An antibody Fv against an EfeO-type cupredoxin-like domain

The starting design was an antibody Fv that sat across the strands and loops of an EfeO-type cupredoxin-like domain-containing protein from Gammaproteobacteria. Structures and outcomes alike were computed, not measured, with each effect resting on a model's assessment of the predicted interface.

Target sequence: MGLIAGLSLGLSFPLHADNLPGFSLTAKDGRFLPEQIDIPAGQKVRLVVKNEGPGPEEFESSALNREKVILPGKSAEIFIGPLKPGTYDFYGEFHPQTARGRIVAR

Starting design: VH: QVQLQQSGPELVRPGASVKMSCKASGYIFDSDTIHWVKQRPGQALEWIGMIYLEVGLPTLNQKFRGKATLNVDKSSNTAYMQLSSLTSEDSAVYYCARGPLGKIYWGQGTTLTVSS VL: DIQMTQSPASLSASVGETVTITCRASENIMGQLTWYQQKQGKSPQLLVYNANKLEEGVPSRFSGSGSGTQFSLKINSLQPEDFGGYFCQHRLSKVYTFGGGTKLEVK

Heavy and light chain residues carry the prefixes H: and L:, and target residues carry none. Numbering is sequential along each chain, not by an antibody scheme.

H:Asp30 formed a salt bridge with Lys68, H:Ser31 hydrogen-bonded to the Val69 backbone, and H:Tyr52 to Glu58. H:Leu57 rested on Pro56 and H:Leu101 on Asn65 and Glu67, while H:Asp32 lay near the like charge of Glu67. L:Arg91 and L:Lys94 paired with Glu60 and Glu58, and L:Met30 and L:Gln32 met Arg100 and Tyr91. Each mutant was made from the running best and compared with it.

The first mutant changed H:Leu101 to Ile and L:Leu92 to Phe, and the modelled interface deteriorated. These leucines, in the two CDR3 loops, had respectively lain against Asn65 and Glu67 and grazed Tyr91 and Glu93. The mutant could not be placed reliably, and neither swap could be singled out.

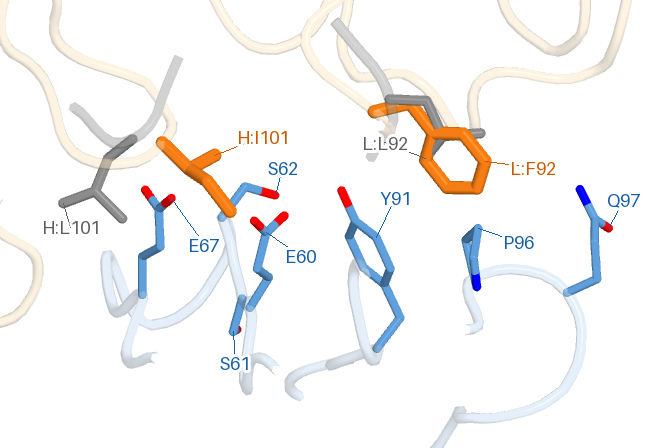
H:Leu101 to Ile and L:Leu92 to Phe near Glu67, Tyr91 and Pro96, with old side chains gray, new ones orange and target residues blue. These views use one predicted model apiece and draw its polar contacts as dashes; the text counts only contacts that most of the models share.

Swapping L:Ser93 to Lys and L:Lys94 to Arg also worsened the modelled interface. In CDR-L3, the serine had brushed the target and the lysine had bridged to Glu58. The new pose was uncertain, but extra positive charge beside an acidic surface was evidently not enough.

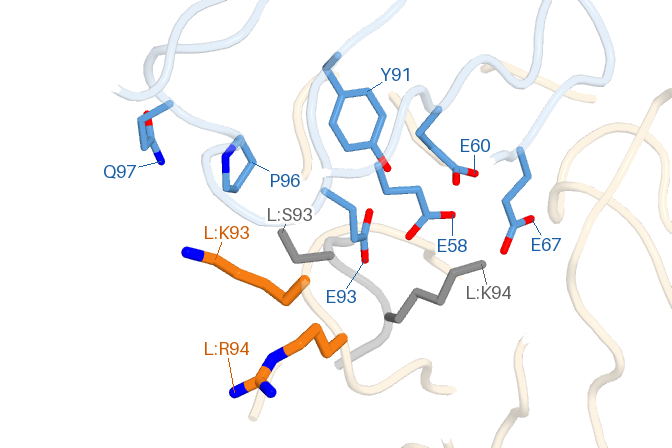
L:Ser93 to Lys and L:Lys94 to Arg near Glu58, Glu60 and Glu93.

With L:Leu92 to Gly alone, the modelled interface deteriorated sharply. No dependable pose emerged. Since the leucine had only skimmed Tyr91 and Glu93, its bulk may have served to support CDR-L3, which glycine would leave more flexible.

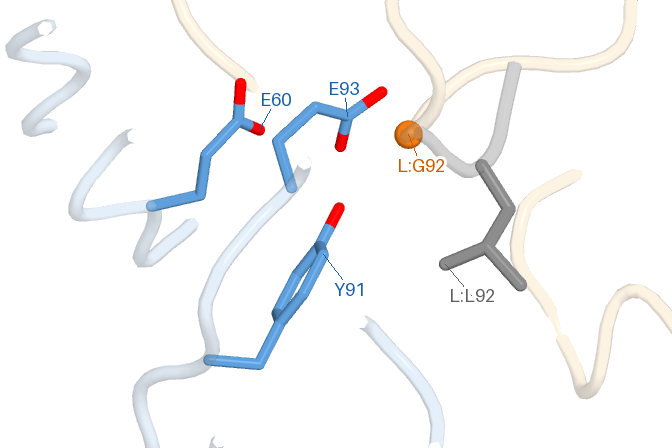
L:Leu92 to Gly near Glu60, Tyr91 and Glu93.

H:Pro100 to Val improved the modelled interface and became the running best. Both residues merely grazed Glu67, but H:Tyr52 now reached Phe94 and H:Val55 reached Leu71. Releasing proline's constraint on CDR-H3 may have let the heavy chain settle against these hydrophobic groups.

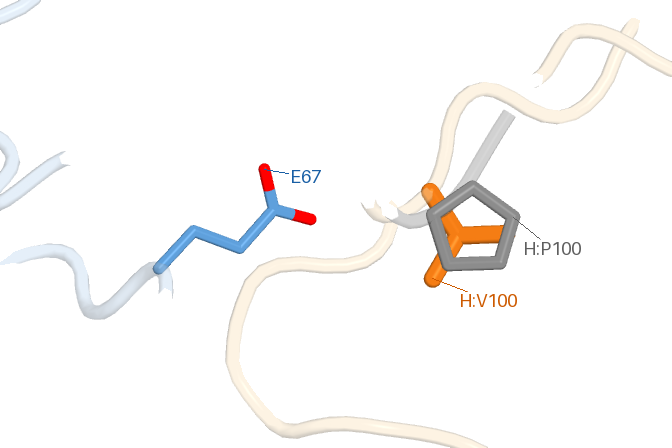
H:Pro100 to Val beside Glu67.

Next came H:Leu101 to Tyr with L:Asn28 to Leu, and the modelled interface deteriorated greatly. The tyrosine kept the leucine's backbone hydrogen bond and contact with Glu67, but lost Asn65 and Arg66, suggesting that a rigid ring fitted this strand less well. The CDR-L1 swap also gave up a faint touch on Gln97.

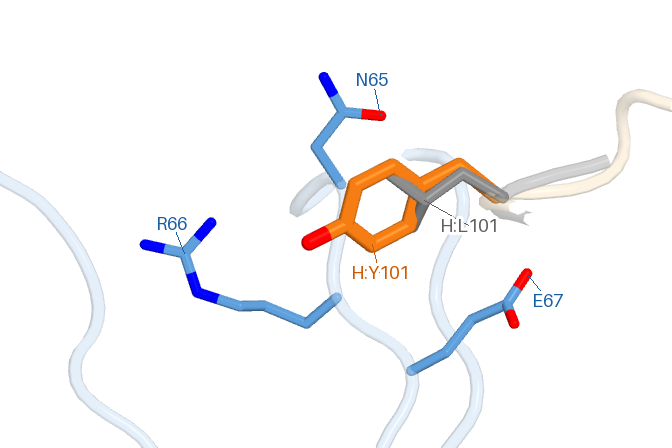
H:Leu101 to Tyr beside Asn65, Arg66 and Glu67.

H:Ser31 to Arg left the modelled interface far worse. Arginine still lay against Glu67, but formed no salt bridge and lost the serine's hydrogen bond to the Val69 backbone. This CDR-H1 position seemed to need a short side chain that could bond to the strand.

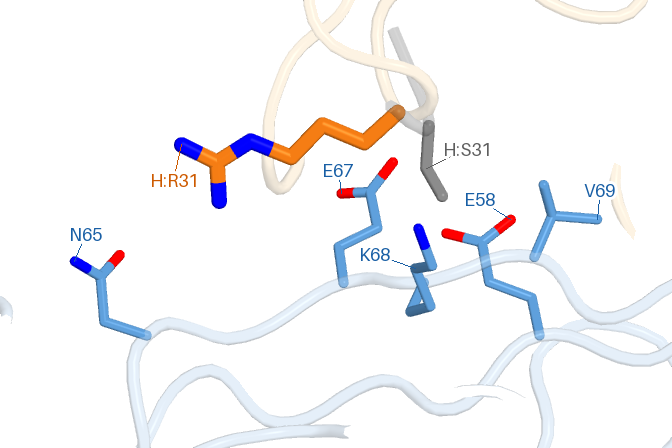
H:Ser31 to Arg near Glu67, Lys68 and Val69.

A large deterioration of the modelled interface followed H:Gly99 to Pro. The glycine had just reached Glu67, and the mutant had no trustworthy pose. Proline adds bulk and restricts the backbone, either of which could have distorted the base of CDR-H3.

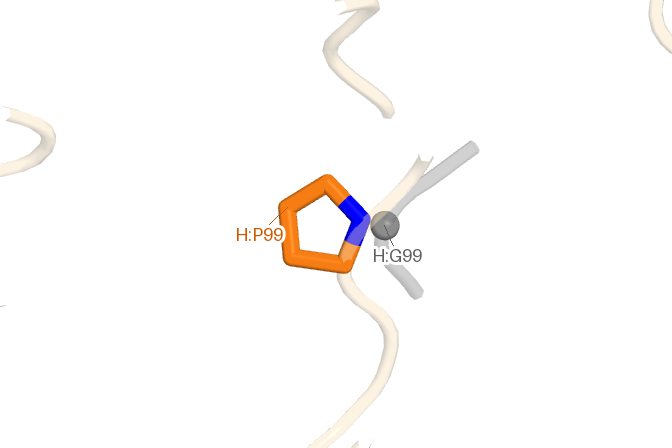
H:Gly99 to Pro in close-up.

Combining H:Ser31 to Asp with H:Val100 to Pro made the modelled interface much worse. The pose was unresolved. Aspartate would bring negative charge toward Glu67 in place of the hydrogen-bonding serine, but the mutant also reversed the earlier gain, so the causes could not be separated.

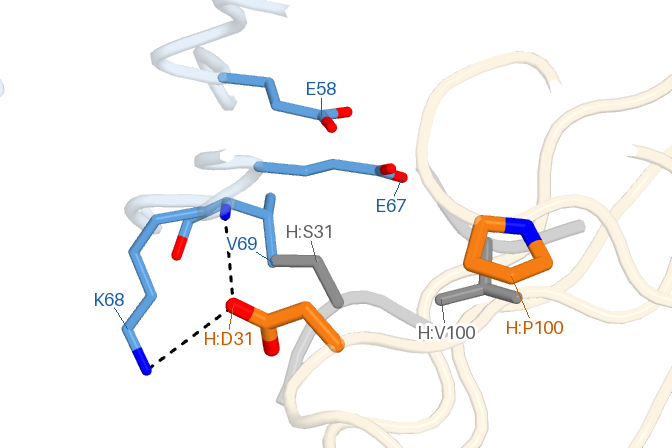
H:Ser31 to Asp and H:Val100 to Pro near Glu67, Lys68 and Val69.

After H:Ser31 to Trp, the modelled interface again deteriorated heavily. Tryptophan hydrogen-bonded to Glu67 and lay against it and Lys68, and H:Asp32 no longer sat close to Glu67. Yet the bond to Val69 disappeared, as did the contact of H:Val55 with Leu71. The large ring had probably displaced a better fit.

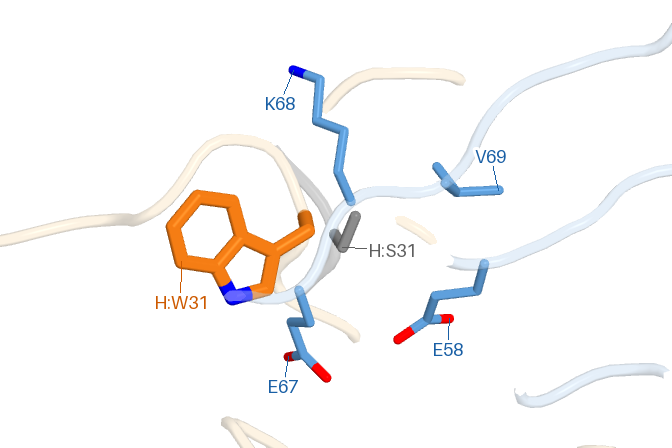
H:Ser31 to Trp near Glu67, Lys68 and Val69.

H:Val55 to Thr together with L:Ser93 to Val worsened the modelled interface. The more polar threonine in CDR-H2 lost Leu71 and only brushed Val69. The light chain valine met Phe94 and Pro96 but lacked the serine's hydrogen bonding with Glu93. Either loss could have mattered.

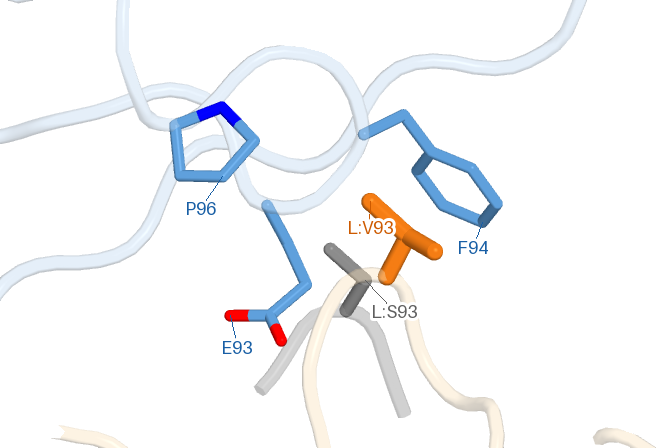
L:Ser93 to Val near Glu93, Phe94 and Pro96.

When L:Met30 to Leu was paired with L:Gln32 to Leu, the modelled interface improved, and both CDR-L1 swaps entered the running best. L:Leu30 kept the methionine's contact with Pro96 and added Gln97. L:Leu32 traded a hydrogen bond to Tyr91 for light contact with Tyr91 and Pro96, and L:Lys94 gained a salt bridge to Glu93. Nonpolar side chains seemed to suit these tyrosine and proline rings, though neither swap was tested alone.

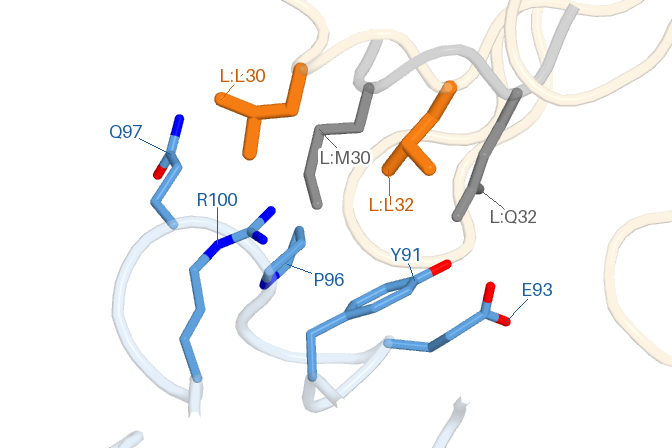
L:Met30 to Leu and L:Gln32 to Leu near Tyr91, Pro96 and Gln97.

L:Ser93 to Gly caused the modelled interface to deteriorate. Glycine still skimmed Glu93 and Pro96 but no longer Phe94, and neighboring L:Lys94 lost its bridge to Glu93. In this design, the serine may have steadied the loop that presented the lysine.

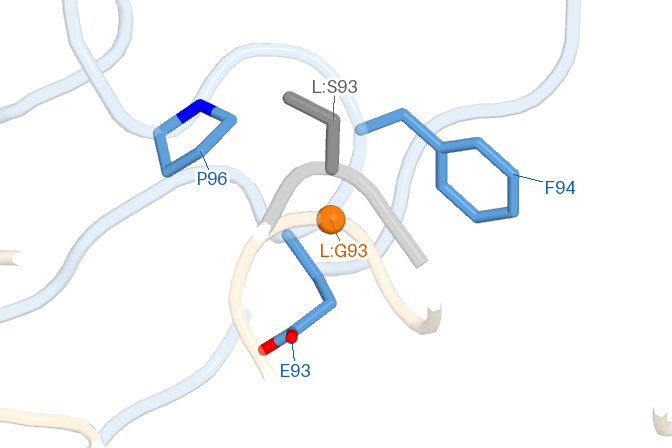
L:Ser93 to Gly near Glu93, Phe94 and Pro96.

L:Ile29 to Val with L:Leu92 to Phe improved the modelled interface, giving a new running best. Position 29 made no lasting target contact with either side chain, and phenylalanine lay on Pro96 as leucine had, but L:Leu32 now settled against Tyr91. The pair may have adjusted how the light chain loops fitted together. The same phenylalanine had appeared in the first mutant, with a different partner and background, so its own contribution remained unclear.

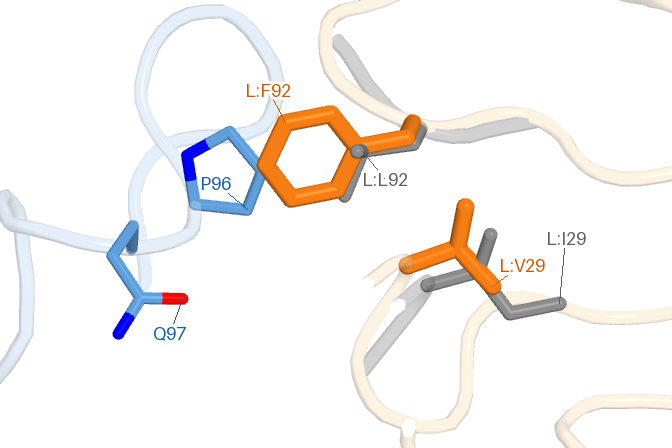
L:Ile29 to Val and L:Leu92 to Phe near Pro96 and Gln97.

L:Gly31 to Asp plus L:Ser93 to Gly left the modelled interface essentially unchanged, and the running best stood. The CDR-L1 position stayed clear of the target, while glycine kept the serine's faint contacts with Glu93, Phe94 and Pro96. Any support from the serine apparently depended on its surroundings.

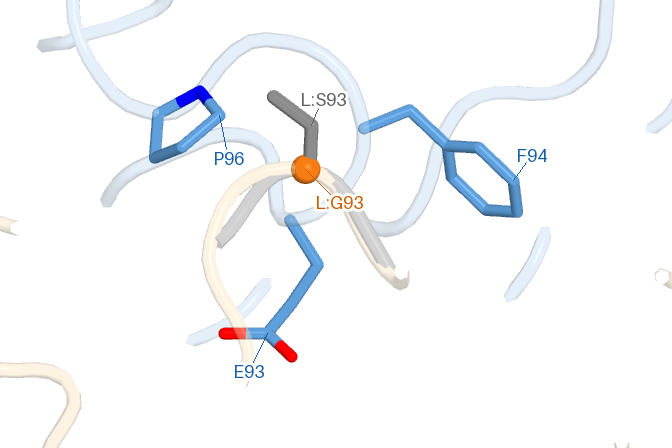
L:Ser93 to Gly beside Glu93, Phe94 and Pro96.

With H:Lys103 to Arg and L:Glu55 to Ala, the modelled interface deteriorated severely. Neither original residue, in CDR-H3 and CDR-L2 respectively, had steadily touched the target, and the mutant's placement was uncertain. The contacts offered no explanation.

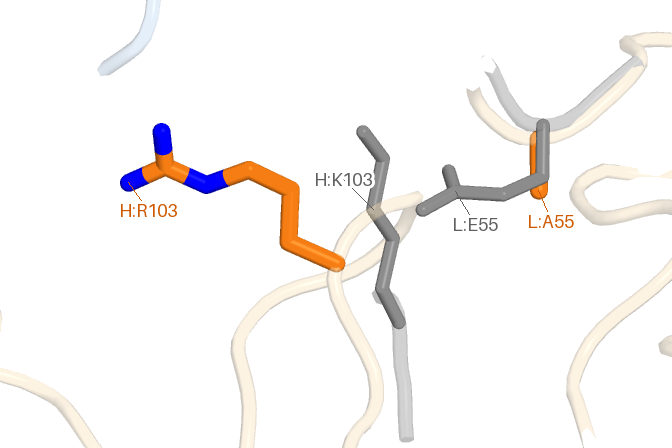
H:Lys103 to Arg and L:Glu55 to Ala, with the mutant laid onto the earlier design's pose.

H:Ser31 to Val and H:Tyr52 to Ser together made the modelled interface far poorer. Valine, lacking a hydroxyl, kept contact with Glu67 but lost Lys68 and the bond to Val69. The short serine in CDR-H2 reached none of the tyrosine's partners, Glu58, Val69 and Phe94. New contacts elsewhere, with Leu71, Glu93 and Gln97, did not compensate.

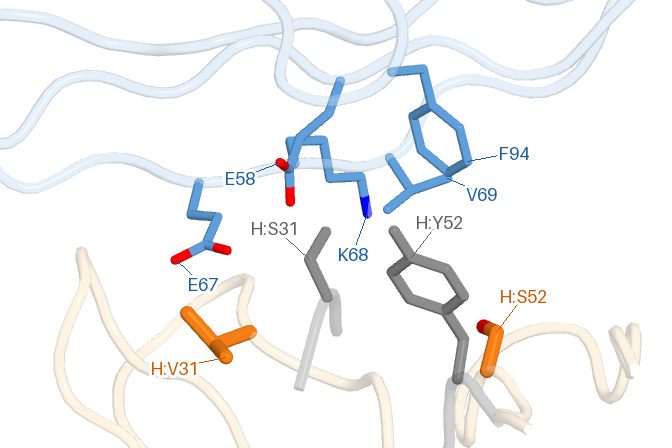
H:Ser31 to Val and H:Tyr52 to Ser near Glu58, Glu67, Val69 and Phe94.

H:Phe29 to Ser with L:Ser93 to Gly neither improved nor worsened the modelled interface appreciably, and was not kept. The CDR-H1 position had no steady target contact before or after, and glycine again preserved the light touches on Glu93, Phe94 and Pro96.

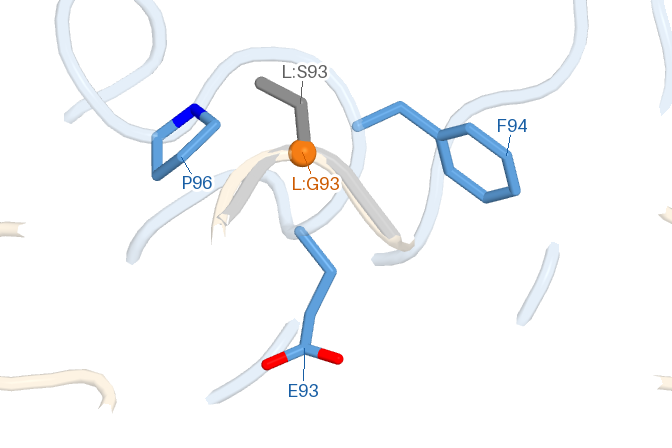
L:Ser93 to Gly alongside Glu93, Phe94 and Pro96.

H:Gly99 to Val brought a steep deterioration of the modelled interface. Valine grazed Glu67 just as glycine had, but L:Leu30 lost Gln97. Taken with the proline result, this suggested that the base of CDR-H3 needed glycine's small size or backbone freedom.

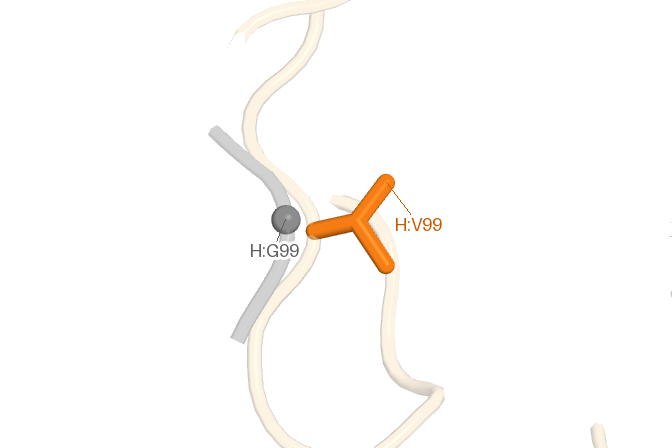
H:Gly99 to Val in close-up.

The best design overall carried H:Pro100 to Val, L:Ile29 to Val, L:Met30 to Leu, L:Gln32 to Leu and L:Leu92 to Phe. Its modelled interface was confidently predicted and far better than the starting one.

Final design: VH: QVQLQQSGPELVRPGASVKMSCKASGYIFDSDTIHWVKQRPGQALEWIGMIYLEVGLPTLNQKFRGKATLNVDKSSNTAYMQLSSLTSEDSAVYYCARGVLGKIYWGQGTTLTVSS VL: DIQMTQSPASLSASVGETVTITCRASENVLGLLTWYQQKQGKSPQLLVYNANKLEEGVPSRFSGSGSGTQFSLKINSLQPEDFGGYFCQHRFSKVYTFGGGTKLEVK

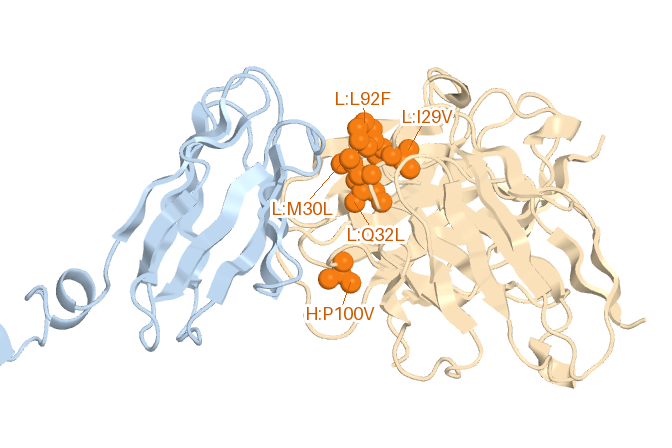
The whole final complex, with the target pale blue, the binder pale orange and side chains that differ from the start as orange spheres.

Along the target strand from Asn65 to Val69, the predictions favored a small hydroxyl at H:Ser31 bonding to the Val69 backbone, and leucine at H:Leu101, with H:Asp30 pairing with Lys68. H:Tyr52 supplied a hydroxyl for Glu58 and a ring for Val69 and Phe94. Around Tyr91, Pro96 and Gln97, they favored the hydrophobic set of L:Leu30, L:Leu32 and L:Phe92, while the positive L:Arg91 and L:Lys94 met Glu93, the lysine also reaching Glu58. Behind these contacts, they preferred H:Gly99 followed by H:Val100.

The predictions argued against bulky or charged replacements for H:Ser31, larger residues at H:Gly99, and glycine in place of L:Leu92. Replacing H:Leu101, H:Tyr52 or L:Lys94 also looked unfavorable, though each was changed only alongside another swap.